An arginine beside the phosphate-binding loop marks the site studied here on the low molecular weight protein arginine phosphatase from Bacillota. The starting binder was a helical miniprotein of 91 residues. Every structure and binding effect described below was computed, not measured.

Target sequence: MNVLFVCTGNTCRSPMAEGILKNKSKRLSKNIEVKSRGIFAIDNDLPSKNALLAMKGIADISKHRAKKISADDLAWADLVLVMTKAQKNQLLIDYPMFSNKIKLLSEVSTGREKDIKDPFGESLSGYKRTMEELEYHIDRFIEKLEEERE

Starting binder sequence: MRERESLQKIAREILREFRKELARAKRNGASPEEVLEIVERYVREVRRELDPEEARFLKRMLKFYLIEAIFSDDDPEFNEIQQKLEAFVNQ

Backbone model:
């Protein structure tokens, strides 16, 4: 199963989500491949400092380099998970042919559409709250994948 | 190659400063007019510092970060600012 996380810059939310799911998927019977991209990423940008710090003890994302989303990435993905409704809408405009696989992370997690907001400009504690929110939703997503095994 | 790297560095700096200014504006409860003035200033800087292709890309980024930082898609103030930004960007 190929999962693509998407945010705007690919320096915070989506690389944190990628790291979380990669780490947790090691204990799953399903083979899950994970990537992350940004709608408006500047290629090769480093993860934000506070994202690196928030991920200490969770997963090492220091080697992550930002990459702008492409049609090839969307073709590779079985499921595309975005952080906000604005990101979903922008992808639907830019790539309408892939609309059926583009979902909000919160939607697949809890059935409710709730944005996971950009922590830019916040303290380390703000980035940690965003990381914890991502982890919560990813745990719910994993639970749904494990229910489908049967 | 060298020139593309310099343009990327400039674009990165413009974006960083824009996002910082939007974060301050949000904390301070800035009016739609104040937000538009910020956007206009940065769009002029983008036009001045970058070639047309890079400028178009960065303007789309500025618009999108404005949406995520200040307004949702359903906000009436967002629609007005978005229309003004699109008109200004197309000049």
């Amino acid at each position: 199963m190929n999962v693509l996380f998407v945010c705007t810059g690919n320096t915070c939310r989506s690389p944190m989500a990628e790291g979380i799911l990669k780490n947790k998927s090691k204990r799953l019977s399903k083979n899950i491949e994970v990537k992350s991209r940004g709608i408006f990423a500047i290629d090769n940008d480093l993860p934000s400092k506070n994202a690196l710090l928030a991920m200490k003890g969770i997963a090492d994302i220091s080697k992550h380099r930002a990459k702008k989303i492409s049609a090839d990435d969307l073709a590779w993905a079985d499921l595309v998970l975005v952080m906000t409704k604005a990101q979903k809408n922008q992808l639907l405009i830019d790539y309408p042919m892939f609309s059926n696989k583009i979902k909000l992370l919160s939607e697949v997690s809890t059935g409710r559409e709730k944005d996971i907001k950009d922590p830019f400009g916040e303290s380390l504690s703000g980035y940690k709250r965003t990381m914890e929110e991502l982890e919560y939703h990813i745990d719910r997503f994993i639970e749904k994948l494990e229910e489908e095994r049967e | 190659m060298r020139e593309r790297e310099s343009l990327q560095k400039i674009a990165r700096e413009i974006l960083r400063e824009f996002r910082k200014e939007l974060a301050r504006a949000k904390r301070n409860g800035a009016s739609p007019e104040e937000v538009l003035e910020i956007v206009e200033r940065y769009v002029r800087e983008v036009r001045r510092e970058l070639d047309p292709e890079e400028a178009r890309f960065l303007k789309r980024m500025l618009k999108f970060y404005l949406i995520e930082a200040i307004f949702s898609d359903d906000d009436p103030e967002f629609n007005e600012i978005q229309q003004k930004l699109e008109a200004f960007v197309n000049q």

In the starting model, this arginine, target Arg13, paired with Glu68 on binder helix 3. The same helix lay against target Thr8 and Phe40, while helix 1 reached target Ile42, Asp45, Asp118 and Phe120.

## Variant 1: F57W+M61F

Binder Phe57 grazed target Phe40 and Lys68, and binder Met61 rested against target Phe40 and Ile42. Enlarging both was predicted to be damaging, and the starting design was retained. No reliable complex emerged, so crowding around target Phe40 was only a possible explanation.

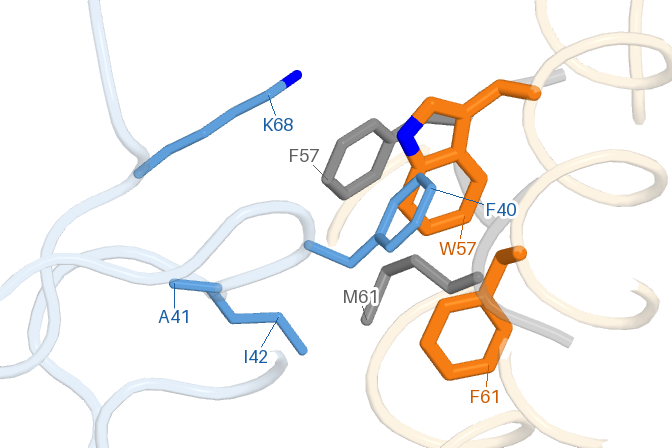
F57W+M61F beside target Phe40, Ala41, Ile42 and Lys68, with old side chains in gray, new ones in orange and target residues in blue. Here and below, any dashes link polar atoms that lie close in one sampled model; the description keeps to bonds found in a majority of the models.

## Variant 2: E68Q+D73E

Besides its salt bridge to target Arg13, binder Glu68 hydrogen-bonded to target Thr8, Thr84 and Gln87; binder Asp73 had no regular partner. The pair was predicted to be damaging and was dropped. The binder's placement became uncertain, perhaps because a neutral amide cannot balance the arginine's charge.

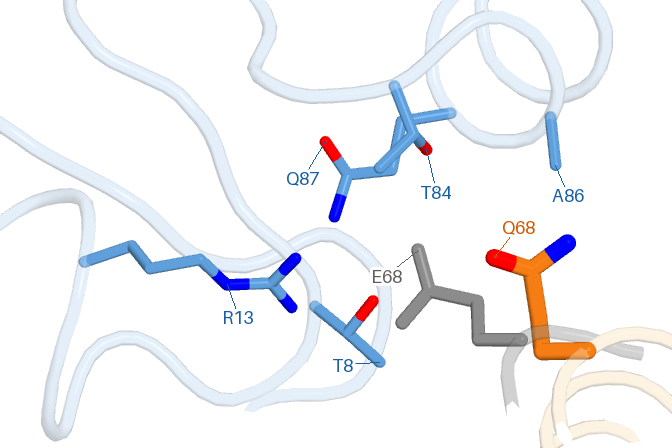
E68Q among target Thr8, Arg13, Thr84 and Gln87.

## Variant 3: K20R+D73K

Binder Lys20 lay against target Phe120, whereas binder Asp73 made no lasting contact. These substitutions were predicted to be tolerated, with no clear gain, and were not kept. The new Arg20 only brushed target Phe120, as Lys73 did target Asn89, suggesting that neither contributed much.

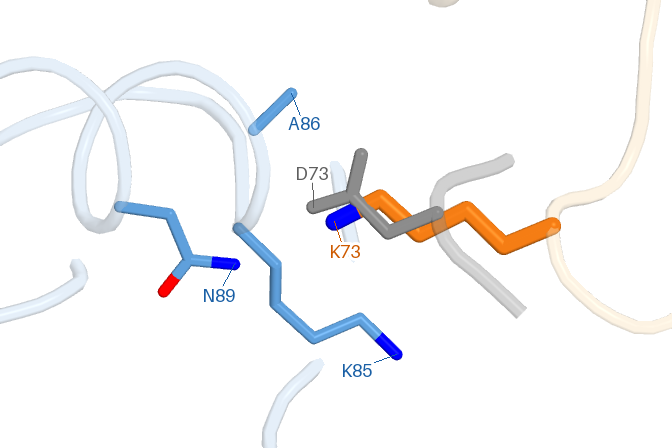
D73K near target Lys85, Ala86 and Asn89.

## Variant 4: R60G+M61A

On helix 3, Arg60 touched target Phe40 and formed a salt bridge with target Asp94, while binder Met61 covered target Phe40 and Ile42. Shortening both was predicted to be advantageous, giving the best design so far. Ala61 still met target Phe40, which Gly60 scarcely reached. Binder Arg12 gained a hydrogen bond to the backbone of target Asp43, and binder Asp73 a salt bridge to target Lys85. Less bulk may have let the helix settle better, although neither substitution was tested alone.

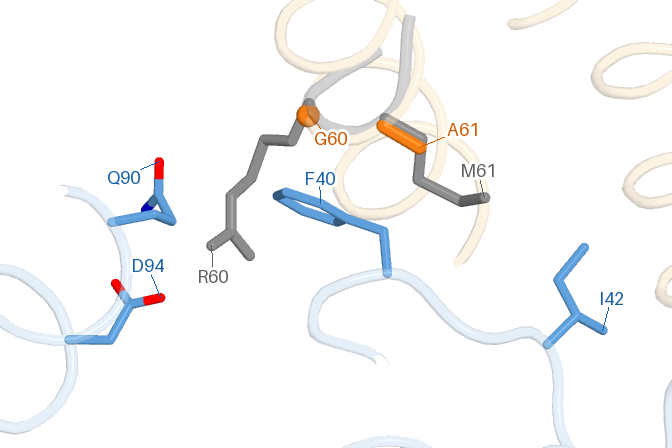
R60G+M61A with target Phe40, Ile42, Gln90 and Asp94.

## Variant 5: F57W+F64Y

Binder Phe57 now leaned on target Phe40 and Lys68, and binder Phe64 sat among target Thr8, Phe40, Ala86, Gln87 and Gln90. Predicted to be severely damaging, the variant was discarded. It yielded no dependable binding arrangement; the larger rings may not have fitted this face of the helix.

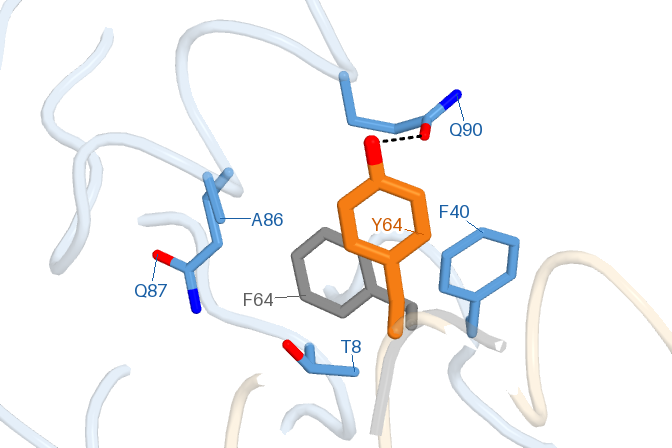
F64Y among target Thr8, Phe40, Ala86, Gln87 and Gln90.

## Variant 6: Q8D+K20V

On helix 1, Gln8 had no persistent contact and Lys20 lay against target Phe120. This combination was predicted to be advantageous and was carried forward. Val20 kept the Phe120 contact, and binder Asp8 and Phe57 both reached target Ile42, although the polar contacts gained in variant 4 disappeared. A compact hydrophobic side chain may suit the target's aromatic ring, but either substitution could have been responsible.

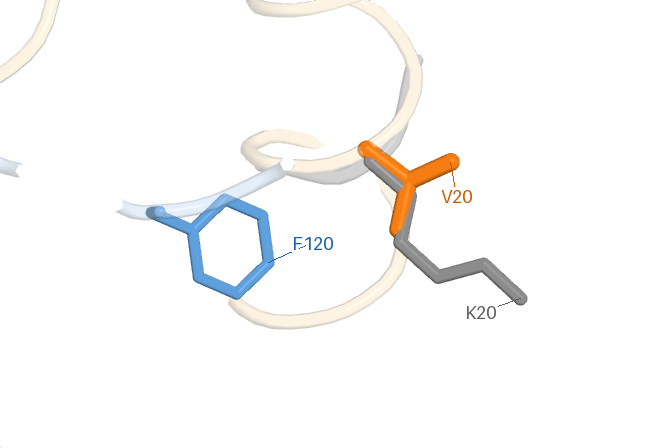
K20V beside target Phe120.

## Variant 7: R19Q+F64Y

Binder Arg19 formed a salt bridge with target Asp118 and lay along target Phe120, while binder Phe64 still sat between target Thr8, Phe40 and the helix bearing Gln87. The effect was predicted to be strongly damaging, so variant 6 remained the best design so far. The complex could not be modelled with confidence. Suspicion fell on Tyr64, shared with variant 5, but the loss of arginine's charge may also have mattered.

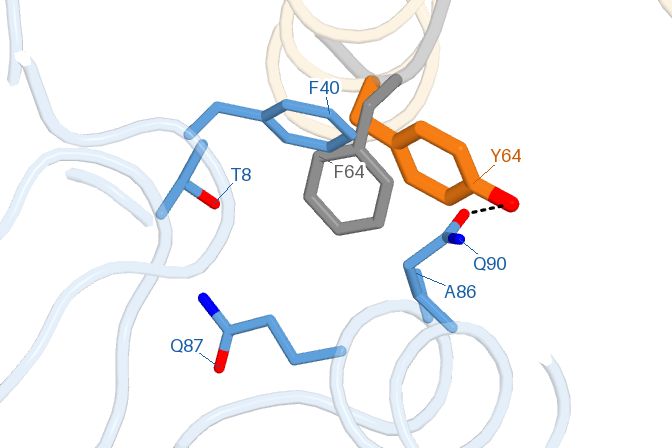
F64Y with target Thr8, Phe40, Ala86, Gln87 and Gln90.

## Variant 8: R19Q+Y65R

Binder Arg19, the partner of target Asp118 and Phe120, was here replaced together with binder Tyr65, which rested on target Thr8. The pair was predicted to be highly damaging and was set aside. Gln19 held Phe120 but offered Asp118 a hydrogen bond in place of the salt bridge, and Arg65 stayed on Thr8. Plausible causes were the lost charge pairing and a new positive charge near the pocket holding target Arg13.

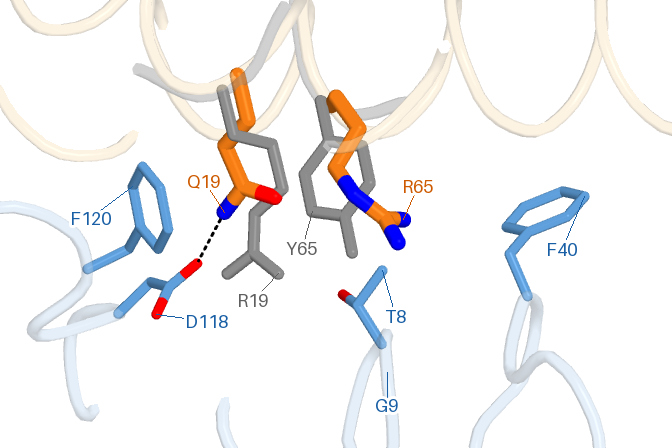
R19Q+Y65R with target Thr8, Phe40, Asp118 and Phe120.

## Variant 9: R19K+A23K

Lysines replaced binder Arg19, which engaged target Asp118 and Phe120, and binder Ala23, which skimmed target Phe120 and Gly121. This was predicted to be damaging and was not adopted. Both lysines touched Phe120, and Lys23 hydrogen-bonded to its backbone, but the Asp118 salt bridge was absent. Positive charge alone seemed insufficient at position 19, perhaps because lysine lacks arginine's reach and forked tip.

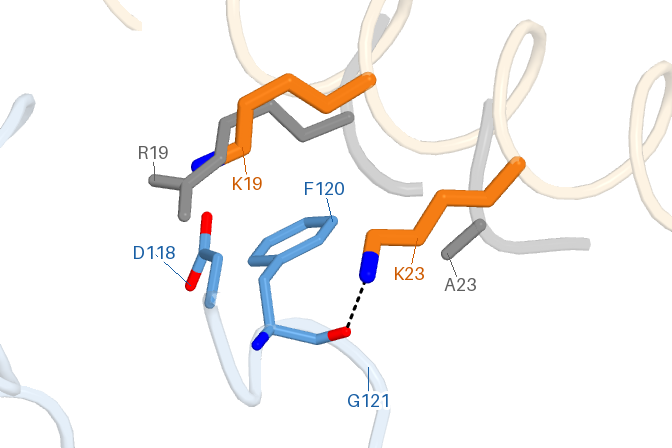
R19K+A23K beside target Asp118, Phe120 and Gly121.

## Variant 10: R16H+F71A

Binder Arg16 made only glancing contact with target Phe120, and binder Phe71 had no consistent partner. Together the substitutions were predicted to be advantageous, and both entered the best design so far. His16 remained as marginal as the arginine and Ala71 gained no partner, so the contacts did not explain the improvement.

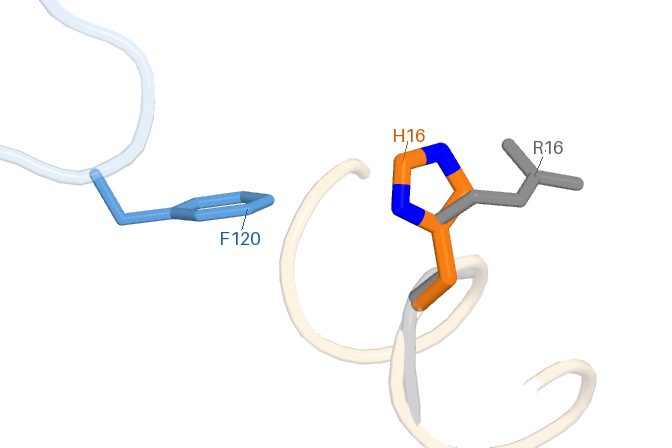
R16H near target Phe120.

## Variant 11: L15V+H16D

On helix 1, Leu15 lightly touched target Ile42, as His16 did target Phe120. Their replacement was predicted to be severely damaging and was rejected. Both contacts stayed slight, but binder Phe57 left target Ile42 and binder Glu68 lay close to the like-charged target Asp118. Valine and aspartate both favor helices poorly and may have unsettled helix 1.

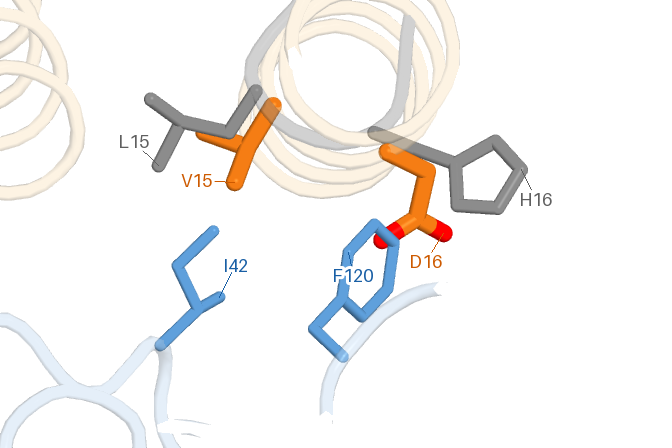
L15V+H16D near target Ile42 and Phe120.

## Variant 12: R27N+A61S

Binder Arg27 just reached target Gly121, and binder Ala61 sat against target Phe40. A strongly damaging effect was predicted, and neither substitution was kept. Asn27 had no lasting contact, Ser61 remained on Phe40, and binder Phe57 lost target Ile42. A hydroxyl may suit the aromatic surface less well than a methyl group, though R27N could share the blame.

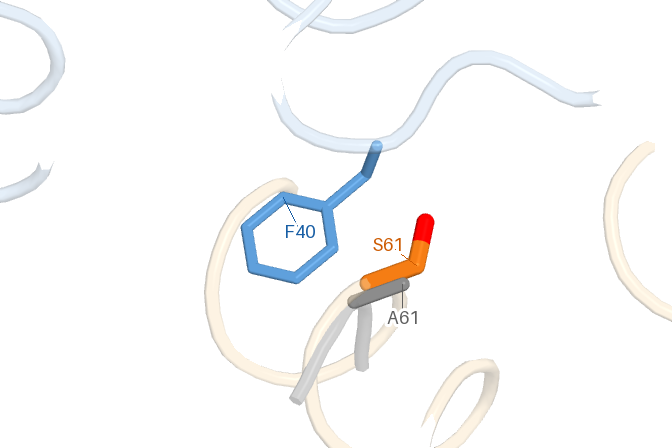
A61S beside target Phe40.

## Variant 13: Y65L

Binder Tyr65, on helix 3, rested on target Thr8. Leucine was predicted to be tolerated, making little difference, and the tyrosine stayed. Leu65 hardly reached Thr8, which suggested that close packing there was dispensable.

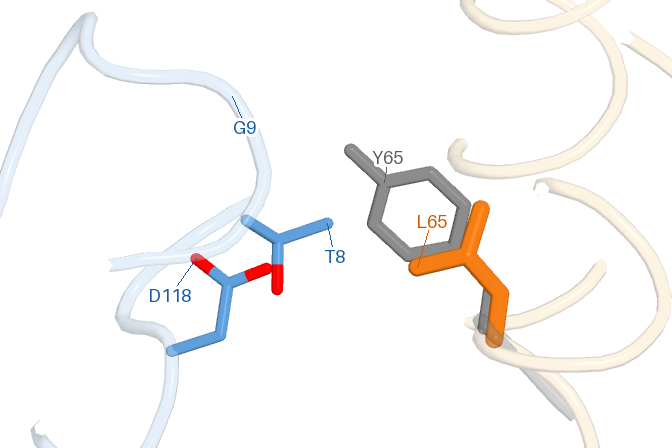
Y65L near target Thr8, Gly9 and Asp118.

## Variant 14: F64A

The ring of binder Phe64 contacted target Thr8, Phe40, Ala86, Gln87 and Gln90. Removing it was predicted to be advantageous, and this variant became the best design so far. Ala64 retained only Phe40, while binder Ser72 came against target Lys117. Binder Glu68 kept its salt bridge to target Arg13, but lost its hydrogen bond to target Thr84 and lay near target Asp118. Despite its broad contacts, the ring may have hindered the seating of helix 3.

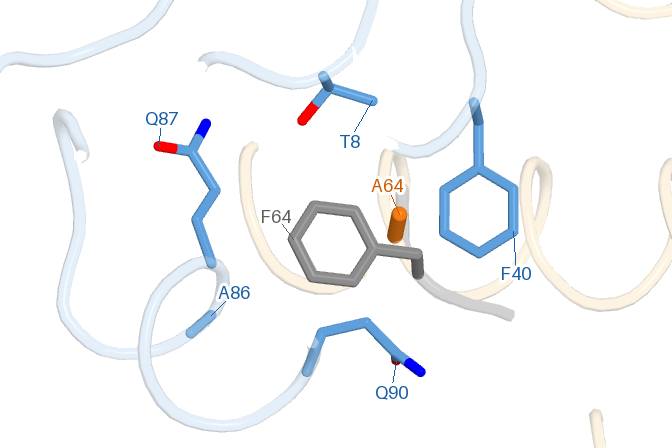
F64A among target Thr8, Phe40, Ala86, Gln87 and Gln90.

## Variant 15: A61R+E68D

Binder Ala61 touched target Phe40, and binder Glu68 engaged target Thr8 and Arg13 alongside Asp118. The combination was predicted to be highly damaging and was dropped. Asp68 preserved the hydrogen bond and salt bridge, and Arg61 hydrogen-bonded to the backbone of target Phe40 and Ala41 and reached Ile42. However, binder Phe57 lost its packing against target Phe40, Ile42 and Lys68. The long arginine may have displaced it, or the shorter acid may have pulled the helix out of position.

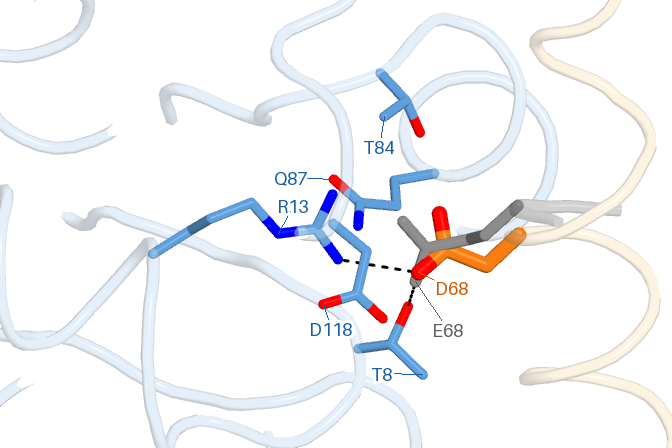
E68D with target Thr8, Arg13, Thr84, Gln87 and Asp118.

## Variant 16: E3P+A23H

Glu3, in a binder loop, had no stable contact, and binder Ala23 grazed target Phe120 and Gly121. The pair was predicted to be tolerated, without benefit, and was not carried forward. His23 settled on Phe120 and binder Leu15 on target Ile42, which binder Phe57 vacated, so gains and losses may have cancelled.

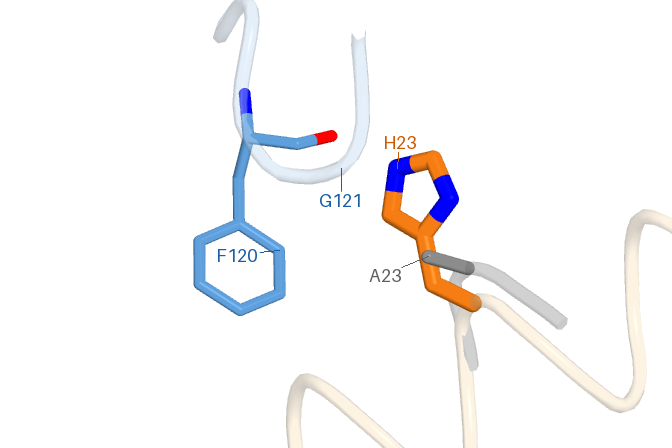
A23H beside target Phe120 and Gly121.

## Variant 17: F88A

Phe88, on binder helix 4, lay away from the target. Alanine was predicted to be tolerated, leaving the best design so far unchanged. Ala88 likewise made no contact, consistent with the neutral result.

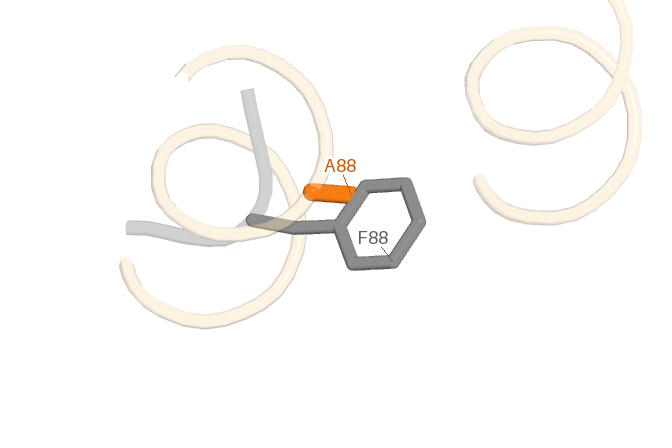
F88A, with no target residue near enough to be drawn.

## The final design

Variant 14 was the best overall. It carried Q8D+R16H+K20V+R60G+M61A+F64A+F71A, a set predicted to be strongly advantageous relative to the start, and its interface was modelled with confidence.

Final binder sequence: MRERESLDKIAREILHEFRVELARAKRNGASPEEVLEIVERYVREVRRELDPEEARFLKGALKAYLIEAIASDDDPEFNEIQQKLEAFVNQ

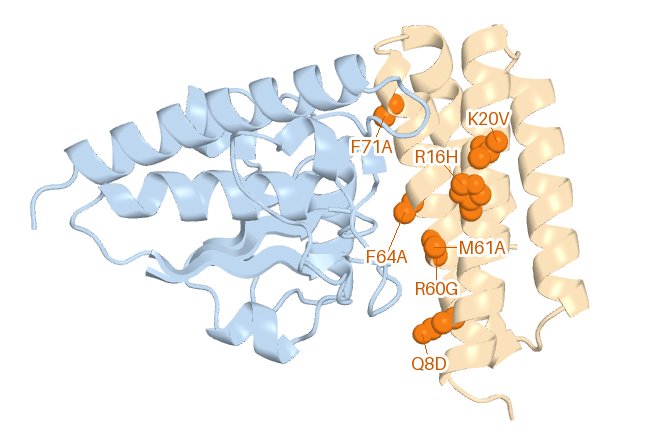
The final complex, with the target in pale blue, the binder in pale orange and side chains that differ from the start as orange spheres.

## What the predictions favored

The predictions favored a binder with glutamate at position 68, facing target Arg13 and Thr8, and arginine at 19, spanning target Asp118 and Phe120. Around target Phe40 they favored small side chains, namely binder Gly60, Ala61 and Ala64, flanked by Phe57. On helix 1, Val20 met target Phe120, Asp8 and Arg12 met target Ile42, and Arg12, never varied, also paired with target Asp45. Binder positions 65, 73 and 88 appeared permissive.

The predictions disfavored variants that replaced binder Arg19 or Glu68, even conservatively, enlarged the rings at 57 or 64, put a bulky or polar residue at 61, or placed poor helix formers at 15 and 16. These cautions all came from paired substitutions. The clearest single lesson was that binder position 64 was better served by alanine than by phenylalanine, even though the smaller residue touched less of the target.